# Substitutions in a minibinder against NADPH azoreductase

The target is an NADPH azoreductase from Bacillota, possibly a single domain of the enzyme. The binding site is a mostly helical surface with adjoining loops.

Target sequence: MSILFINGSPNKNGNTVRLTKKFLKDQEFKTLNLVDYKIYSYGQNFEDDQLDEVIEQMKKADTIVIGSPLYWHSMSGAIRNILDRFYGYVDESLLQGKDMYFVFQGYAPTKEQLAAGEYTMSRFAKLYGMNYKGMITE

Starting binder, 89 residues: GKEELKRLGHTEEEIGDLEFIEGMIQHVRNDIAFDRRELEAALASDEDNGKKIASIREDIEEAKEFLAWLIDNRDEFVQEAKEKAAARN

Here is the predicted structure of the unmutated complex.
């Protein structure tokens, strides 16, 4: 079973990463730090866009763990951008059957902010054929 | 708007939290409306859509449950905020 951690935090050693490592314990996983990738906004068309590289890594994994800090009451812009760029671009069967977890944490979040993040990510998972397994927070 | 809530003794945090919940309620209502349109289209199609139809119906039920939870939380939040504002005045 292969695990891909998609890190939506700019901090490669921050709380999102720490919580993900705690959740995964001794399991081996690959990390994709979105901060290292050029993924332009929906509607932008630049030759150096790297979304396809991210998609190819997602296709190789059995389990996808998407991690985000809570910024401005919601998921990070990096994760939001992935969701926006999938719209109308990624076939709904592409990730069929994979398991997805959401790691979501921040300073003093409300239960509604956490639940809204989970609602959005669970719909994303299901739209692209993944089994949403739950949210990890602290 | 915000100035009226402040005049009534609500904090900036209370106002912001209420605005978030109400925004999320509207967002989920929009999702349900979208899902219902998708369901209608799938039902009208000549294609064998049984799995797609079942999936959309499940999405609608989950969204309705979340919406009900948000509304309950909004009502509870408003009641608590009123009590806190009255205690401060």
């Amino acid at each position: 079973m292969s695990i891909l951690f998609i890190n939506g935090s700019p901090n490669k050693n921050g709380n999102t990463v720490r919580l993900t490592k705690k959740f995964l314990k001794d399991q081996e996983f690959k990390t994709l730090n979105l901060v290292d990738y050029k993924i332009y906004s929906y509607g932008q068309n630049f030759e150096d866009d790297q979304l396809d590289e991210v998609i190819e890594q997602m296709k190789k994994a059995d389990t996808i763990v998407i991690g985000s800090p809570l910024y401005w009451h919601s998921m990070s812009g990096a994760i939001r951008n992935i969701l926006d760029r999938f719209y109308g671009y990624v076939d709904e069967s592409l990730l069929q059957g994979k398991d997805m977890y959401f790691v979501f944490q921040g300073y003093a979040p409300t239960k509604e902010q956490l639940a809204a993040g989970e609602y959005t990510m669970s719909r994303f998972a299901k739209l692209y054929g993944m089994n949403y397994k739950g949210m990890i927070t602290e | 708007g915000k100035e009226e809530l402040k005049r009534l003794g609500h904090t900036e945090e209370e106002i912001g939290d209420l605005e978030f919940i109400e925004g999320m309620i509207q967002h989920v209502r929009n999702d349900i409306a979208f899902d219902r349109r998708e369901l209608e289209a799938a039902l009208a199609s000549d294609e064998d859509n049984g799995k797609k139809i079942a999936s959309i119906r499940e999405d609608i039920e989950e969204a309705k449950e979340f919406l009900a939870w948000l509304i309950d939380n909004r009502d509870e939040f408003v009641q608590e905020a009123k009590e806190k504002a009255a205690a401060r005045n």

At the site, the target's small A115 and A116 lie beside aromatic Y119. K111, E112 and Q113 sit toward one end, with loop residues H73 and T110, and positively charged R123 and K126 toward the other. The binder meets this surface with helices 2 and 3.

All structures and binding effects here are computed rather than measured, so they may be mistaken. Each mutant is made from the running best and compared with it.

## M24→F

Q: What does M24→F do in the binder's helix 2?

A: The mutant is predicted to bind better and becomes the running best. Like methionine, phenylalanine rests against target A116 and Y119, and binder F66 now reaches A116 too. A rigid ring probably fills the space beside the small alanine more completely.

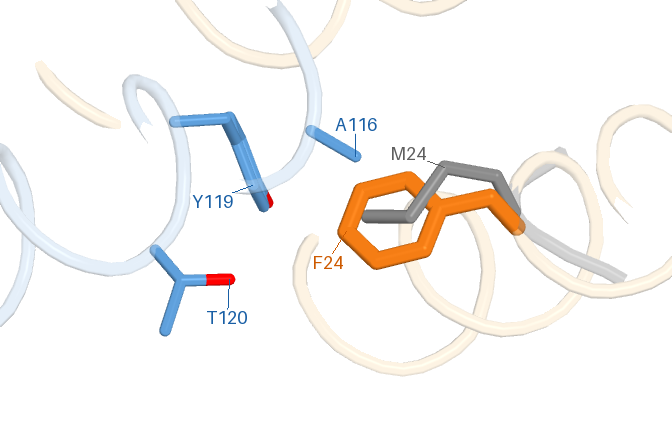
M24→F beside target A116, Y119 and T120, with the old side chain gray, the new one orange and target residues blue. In every panel, a dashed line is a polar contact in that particular model; the text counts only contacts that most of the models share.

## W69→Q

Q: How does W69→Q fare in helix 3?

A: It comes out far behind in the prediction. Tryptophan covers target K111, E112 and A115, whereas the glutamine mutant cannot be placed reliably. A smaller, polar side chain seems unable to replace that broad ring.

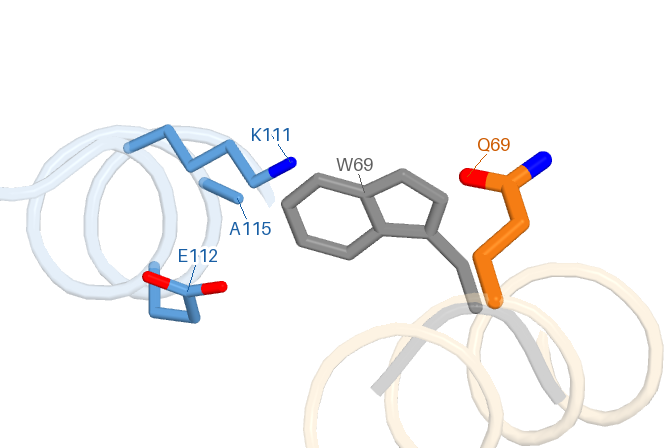
W69→Q with target K111, E112 and A115.

## F20→Q/S55→E

Q: What follows from F20→Q/S55→E, in helices 2 and 3?

A: The pair is far inferior by the score. In the running best, F20 nestles among target H73, E112, Q113 and A116, while S55 grazes target K126. The mutant yields no dependable complex. Lost aromatic packing is a plausible cause, though neither substitution is tested alone.

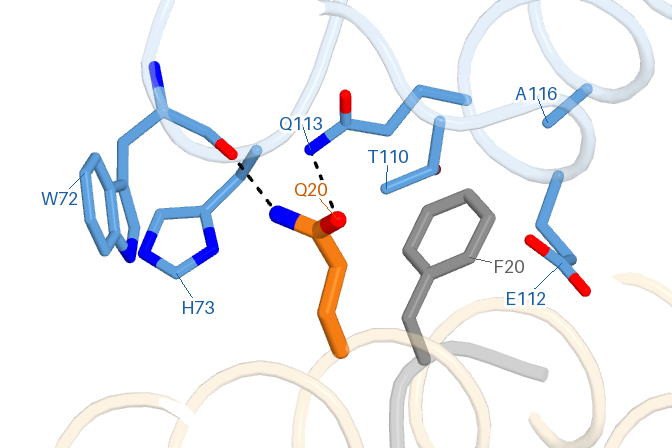
F20→Q with target W72, H73, T110, E112, Q113 and A116.

## D31→L/L70→I

Q: What is the effect of D31→L/L70→I on the same helices?

A: Binding is predicted to be much weaker. D31 normally hydrogen-bonds to target Y119 and forms a salt bridge with R123, neither of which leucine's side chain can do. L70 only brushes target E112. The mutant's placement is uncertain, so blaming the lost polar bonds remains an inference.

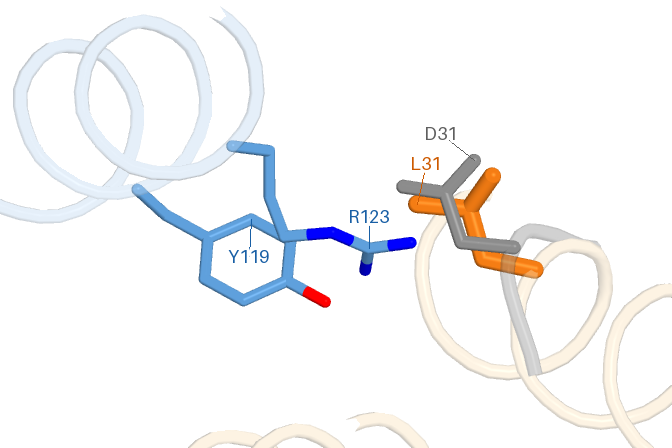
D31→L with target Y119 and R123.

## F20→Y

Q: What happens when F20→Y adds a hydroxyl to the ring?

A: This is computed to be strongly unfavorable. Tyrosine keeps phenylalanine's contacts with target H73, Q113 and A116 but loses E112. The hydroxyl may fit poorly or be costly to bury, although the modest contact change hardly explains so large a drop.

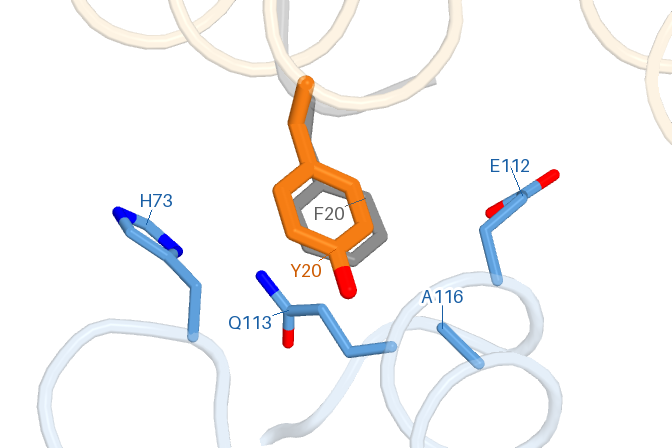
F20→Y with target H73, E112, Q113 and A116.

## F24→M/N73→S

Q: How does F24→M/N73→S, which restores the original methionine, compare?

A: The prediction puts it far behind. M24 still meets target A116 and Y119, S73 in helix 3 preserves asparagine's hydrogen bond to target E112, and binder E76 gains a salt bridge to target K111. These contacts do not explain the decline, but the earlier comparison at position 24 suggests that losing the ring contributes.

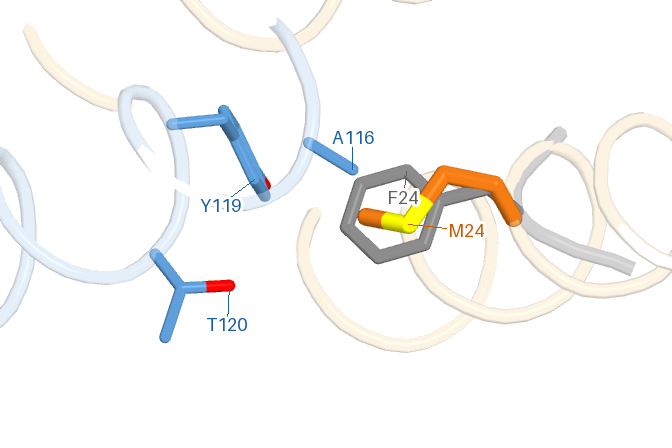
F24→M with target A116, Y119 and T120.

## S55→G/E58→Y

Q: What comes of S55→G/E58→Y, both in helix 3?

A: The mutant is predicted to bind worse. E58's salt bridge to target K126 gives way to a glancing tyrosine contact, and position 55 loses its light touch on that lysine. Binder F20 and F66 also lose contact with target E112 and A116, respectively. Both the missing charge and glycine's tendency to loosen helices could matter.

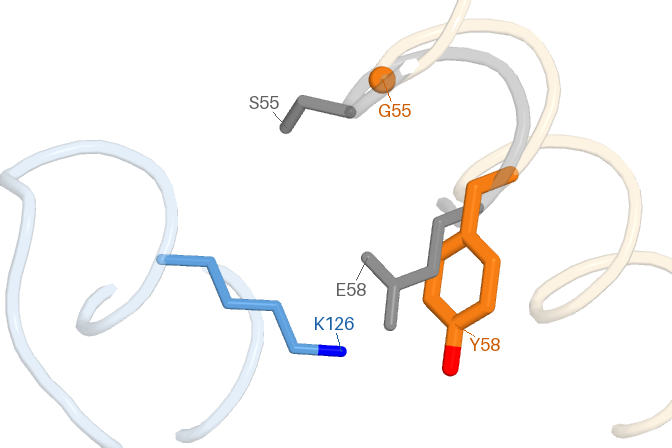
S55→G/E58→Y with target K126.

## F24→M/D31→Y

Q: Where does F24→M/D31→Y, within helix 2, stand?

A: By the score it is greatly inferior, and no reliable binding arrangement emerges. It removes both the ring lying against target A116 and Y119 and the carboxylate linking Y119 and R123. Bulky, neutral tyrosine cannot reproduce that salt bridge, but either substitution may contribute.

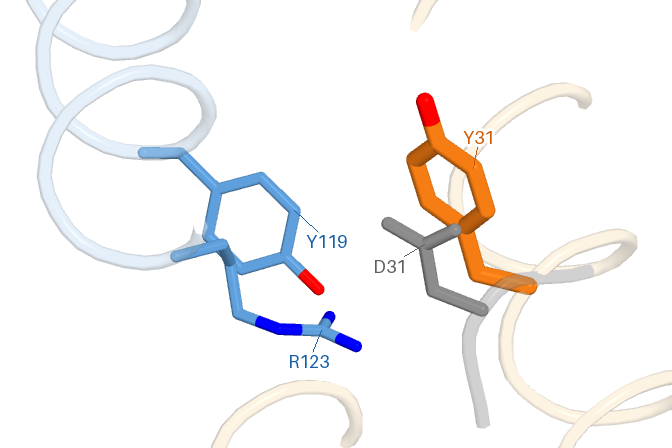
D31→Y with target Y119 and R123.

## D35→W/W69→K

Q: What about D35→W/W69→K, in helices 2 and 3?

A: Much weaker binding is predicted, with the binder's position unresolved. The substitutions take away the acid paired with target R123 and the ring covering target K111, E112 and A115. The new lysine might also repel K111, though these effects cannot be separated.

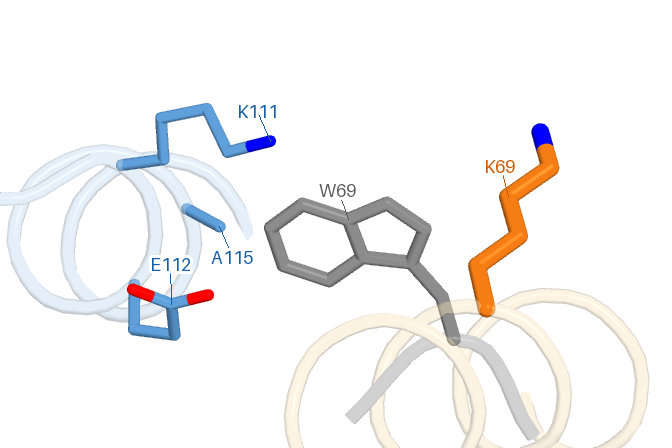
W69→K with target K111, E112 and A115.

## F20→D/F24→L

Q: How does the binder respond to F20→D/F24→L, on successive helical turns?

A: The combination is computed to be highly unfavorable and gives no trustworthy complex. Both phenylalanines ordinarily meet target A116, with F20 extending to H73 and F24 to Y119. Aspartate may be repelled by target E112, while leucine offers no flat ring.

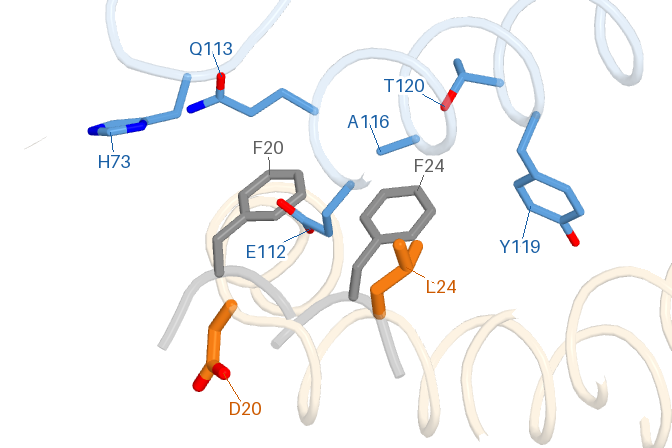
F20→D/F24→L with target H73, E112, Q113, A116, Y119 and T120.

## F24→G

Q: What results from F24→G alone?

A: This mutant is predicted to bind far worse, and where it would sit is unclear. Glycine has no side chain to lay against target A116 and Y119, so it probably leaves a gap and may destabilize helix 2.

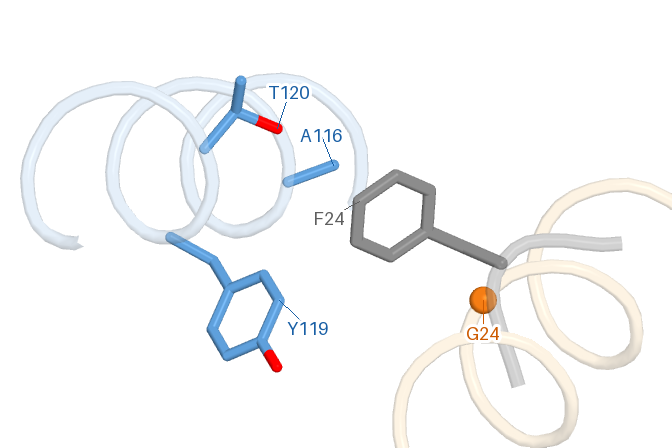
F24→G with target A116, Y119 and T120.

## F24→V/W69→E

Q: How does F24→V/W69→E turn out?

A: It falls far behind in the prediction, without a dependable placement. Valine is short compared with the ring that reaches target A116 and Y119. Glutamate replaces tryptophan's broad face with a negative charge near target E112. Either could disrupt the interface.

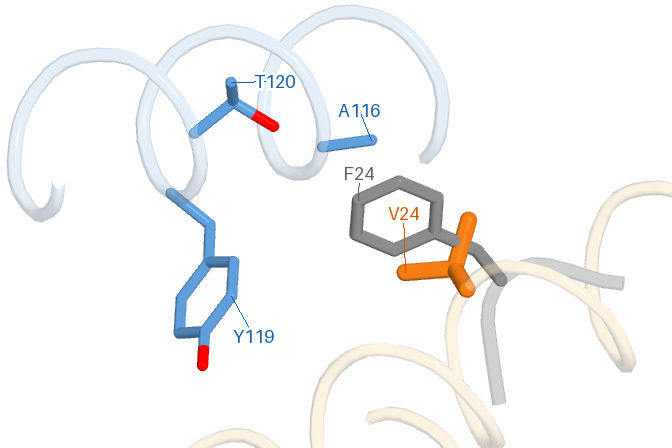
F24→V with target A116, Y119 and T120.

## F20→P

Q: What does F20→P do to helix 2 and its interface?

A: The result is far inferior by the score. Proline only skims target H73 and E112, abandoning Q113 and A116, and the binder shifts. Its F77, E80 and K84 pick up target E112, T110 and the A108 backbone, respectively, while W69 loses target K111 and E112 and F66 loses A116. The new contacts apparently cannot offset a missing ring and a possibly distorted helix.

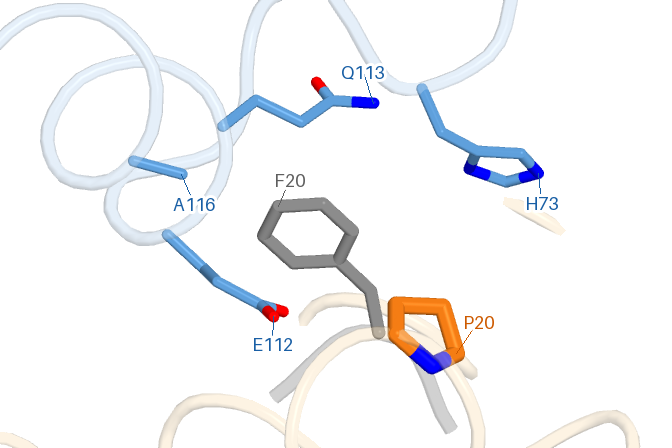
F20→P with target H73, E112, Q113 and A116.

## H10→N/N73→S

Q: What happens with H10→N/N73→S, in a loop and helix 3?

A: The pair comes out ahead in the prediction and joins F24 in the running best. Position 10 has no lasting target contact before or after, and S73 keeps the hydrogen bond to target E112. Binder L70 gains packing against E112 and E76 a salt bridge to target K111, while F20 loses E112 and F66 loses target A116.

The smaller serine may let helix 3 settle differently, but the loop substitution could also contribute. The outcome suggests that methionine is the main liability in F24→M/N73→S.

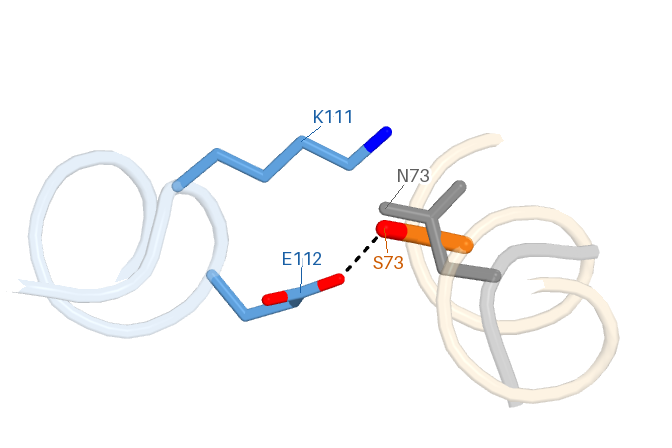
N73→S with target K111 and E112.

## G16→D/F24→T

Q: How does G16→D/F24→T fare in helix 2?

A: It is predicted to bind much more weakly. Position 16 grazes target H73 either way, but threonine loses the ring's contact with target Y119 and scarcely reaches A116. Binder L70 leaves target E112, although E62 gains a salt bridge to target K126. Reduced packing at position 24 is the likelier cause.

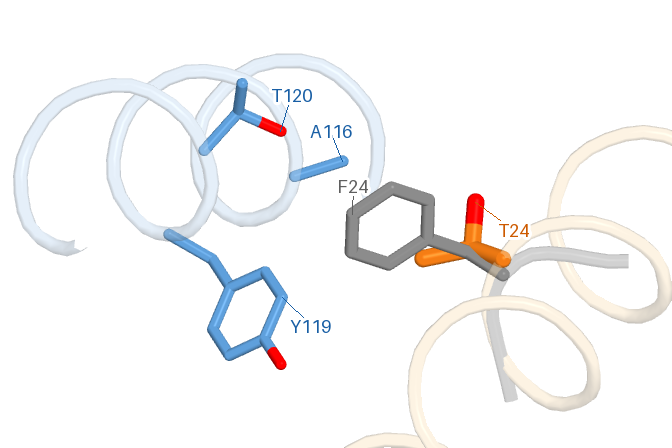
F24→T with target A116, Y119 and T120.

## D46→E

Q: What is the effect of the loop substitution D46→E?

A: The two designs are about level by the score, so the running best keeps D46. Neither residue makes sustained contact with the target, and the charge is conserved, which probably explains the tie.

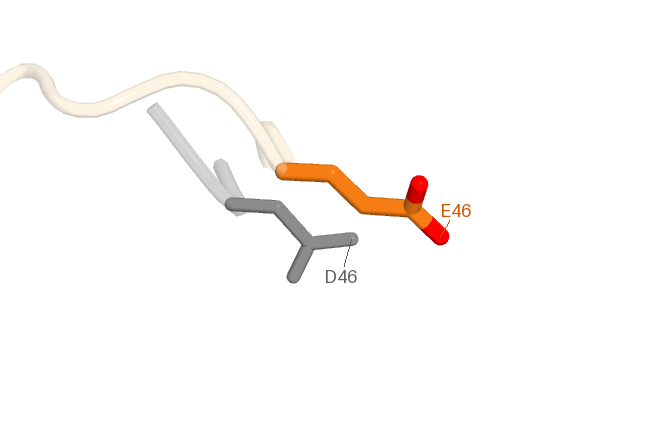
D46→E, with no target residue near enough to be drawn.

## F20→N/F24→H

Q: What comes of F20→N/F24→H?

A: It is computed to be very unfavorable, leaving the complex poorly defined. In the running best, F20 lies against target H73, Q113 and A116, and F24 against A116 and Y119. Both replacements are smaller and more polar, which probably suits the surface around the alanine poorly, even though histidine is aromatic.

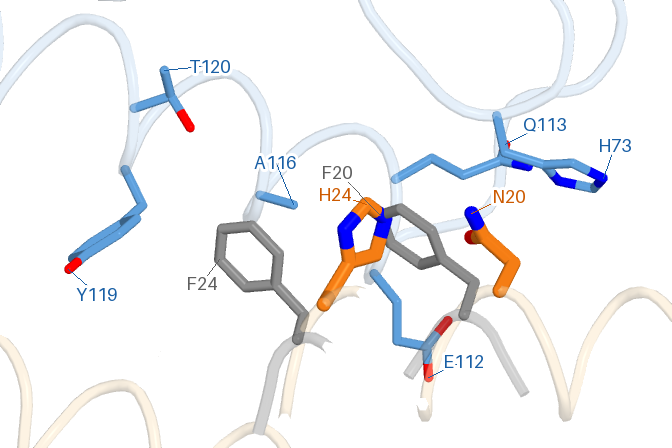
F20→N/F24→H with target H73, E112, Q113, A116, Y119 and T120.

## D17→R/E62→D

Q: How does D17→R/E62→D, in helices 2 and 3, compare?

A: The mutant is predicted to bind more tightly and becomes the running best. Position 17 stays against target T110 but trades a hydrogen bond to Q113 for a salt bridge with E112. Position 62 has no persistent target contact in either design. Binder F20 regains E112 as L70 loses it, and S55 gains a hydrogen bond to target K126. A positive charge near E112 plausibly helps, though its share is not isolated.

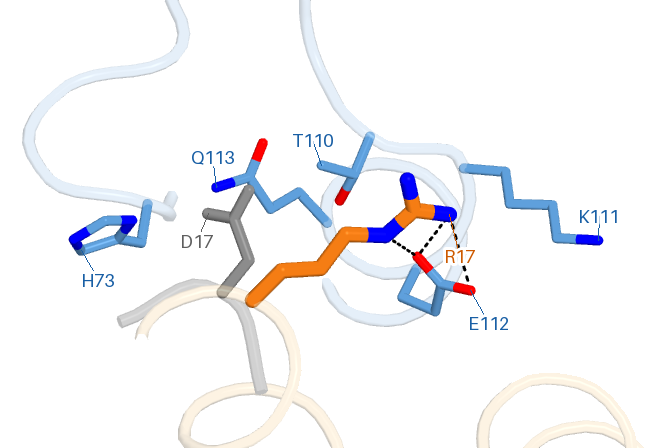
D17→R with target H73, T110, K111, E112 and Q113.

## H10→N/D17→R/M24→F/E62→D/N73→S

The overall best design carries these substitutions and is predicted to bind far better than the start, with a confidently modelled interface.

Final sequence: GKEELKRLGNTEEEIGRLEFIEGFIQHVRNDIAFDRRELEAALASDEDNGKKIASIREDIEDAKEFLAWLIDSRDEFVQEAKEKAAARN

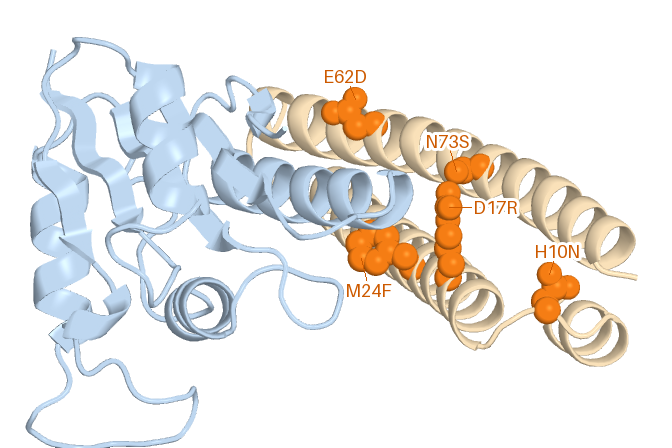
The whole final complex, with the target pale blue, the binder pale orange and side chains that differ from the start as orange spheres.

## What this target wants from a binder

The predictions favor an aromatic core: phenylalanine at binder position 20 between target H73 and A116, phenylalanine at 24 against A116 and Y119, and tryptophan at 69 across K111, E112 and A115. Single substitutions support each choice. Binder I21, V28 and F66 add hydrophobic packing, though they are never varied.

Around that core, the favored designs offer complementary polar groups. Binder D31 and D35 pair with target R123, E58 and D59 with target K126, and E76 with target K111. Target E112 takes a salt bridge from R17 and a hydrogen bond from S73. The evidence here is less direct, resting on modelled contacts and paired substitutions.

The predictions argue against shrinking the core rings, making them more polar (even by one hydroxyl at position 20), putting glycine or proline into the contact helices, and removing the acids that face target R123 and K126.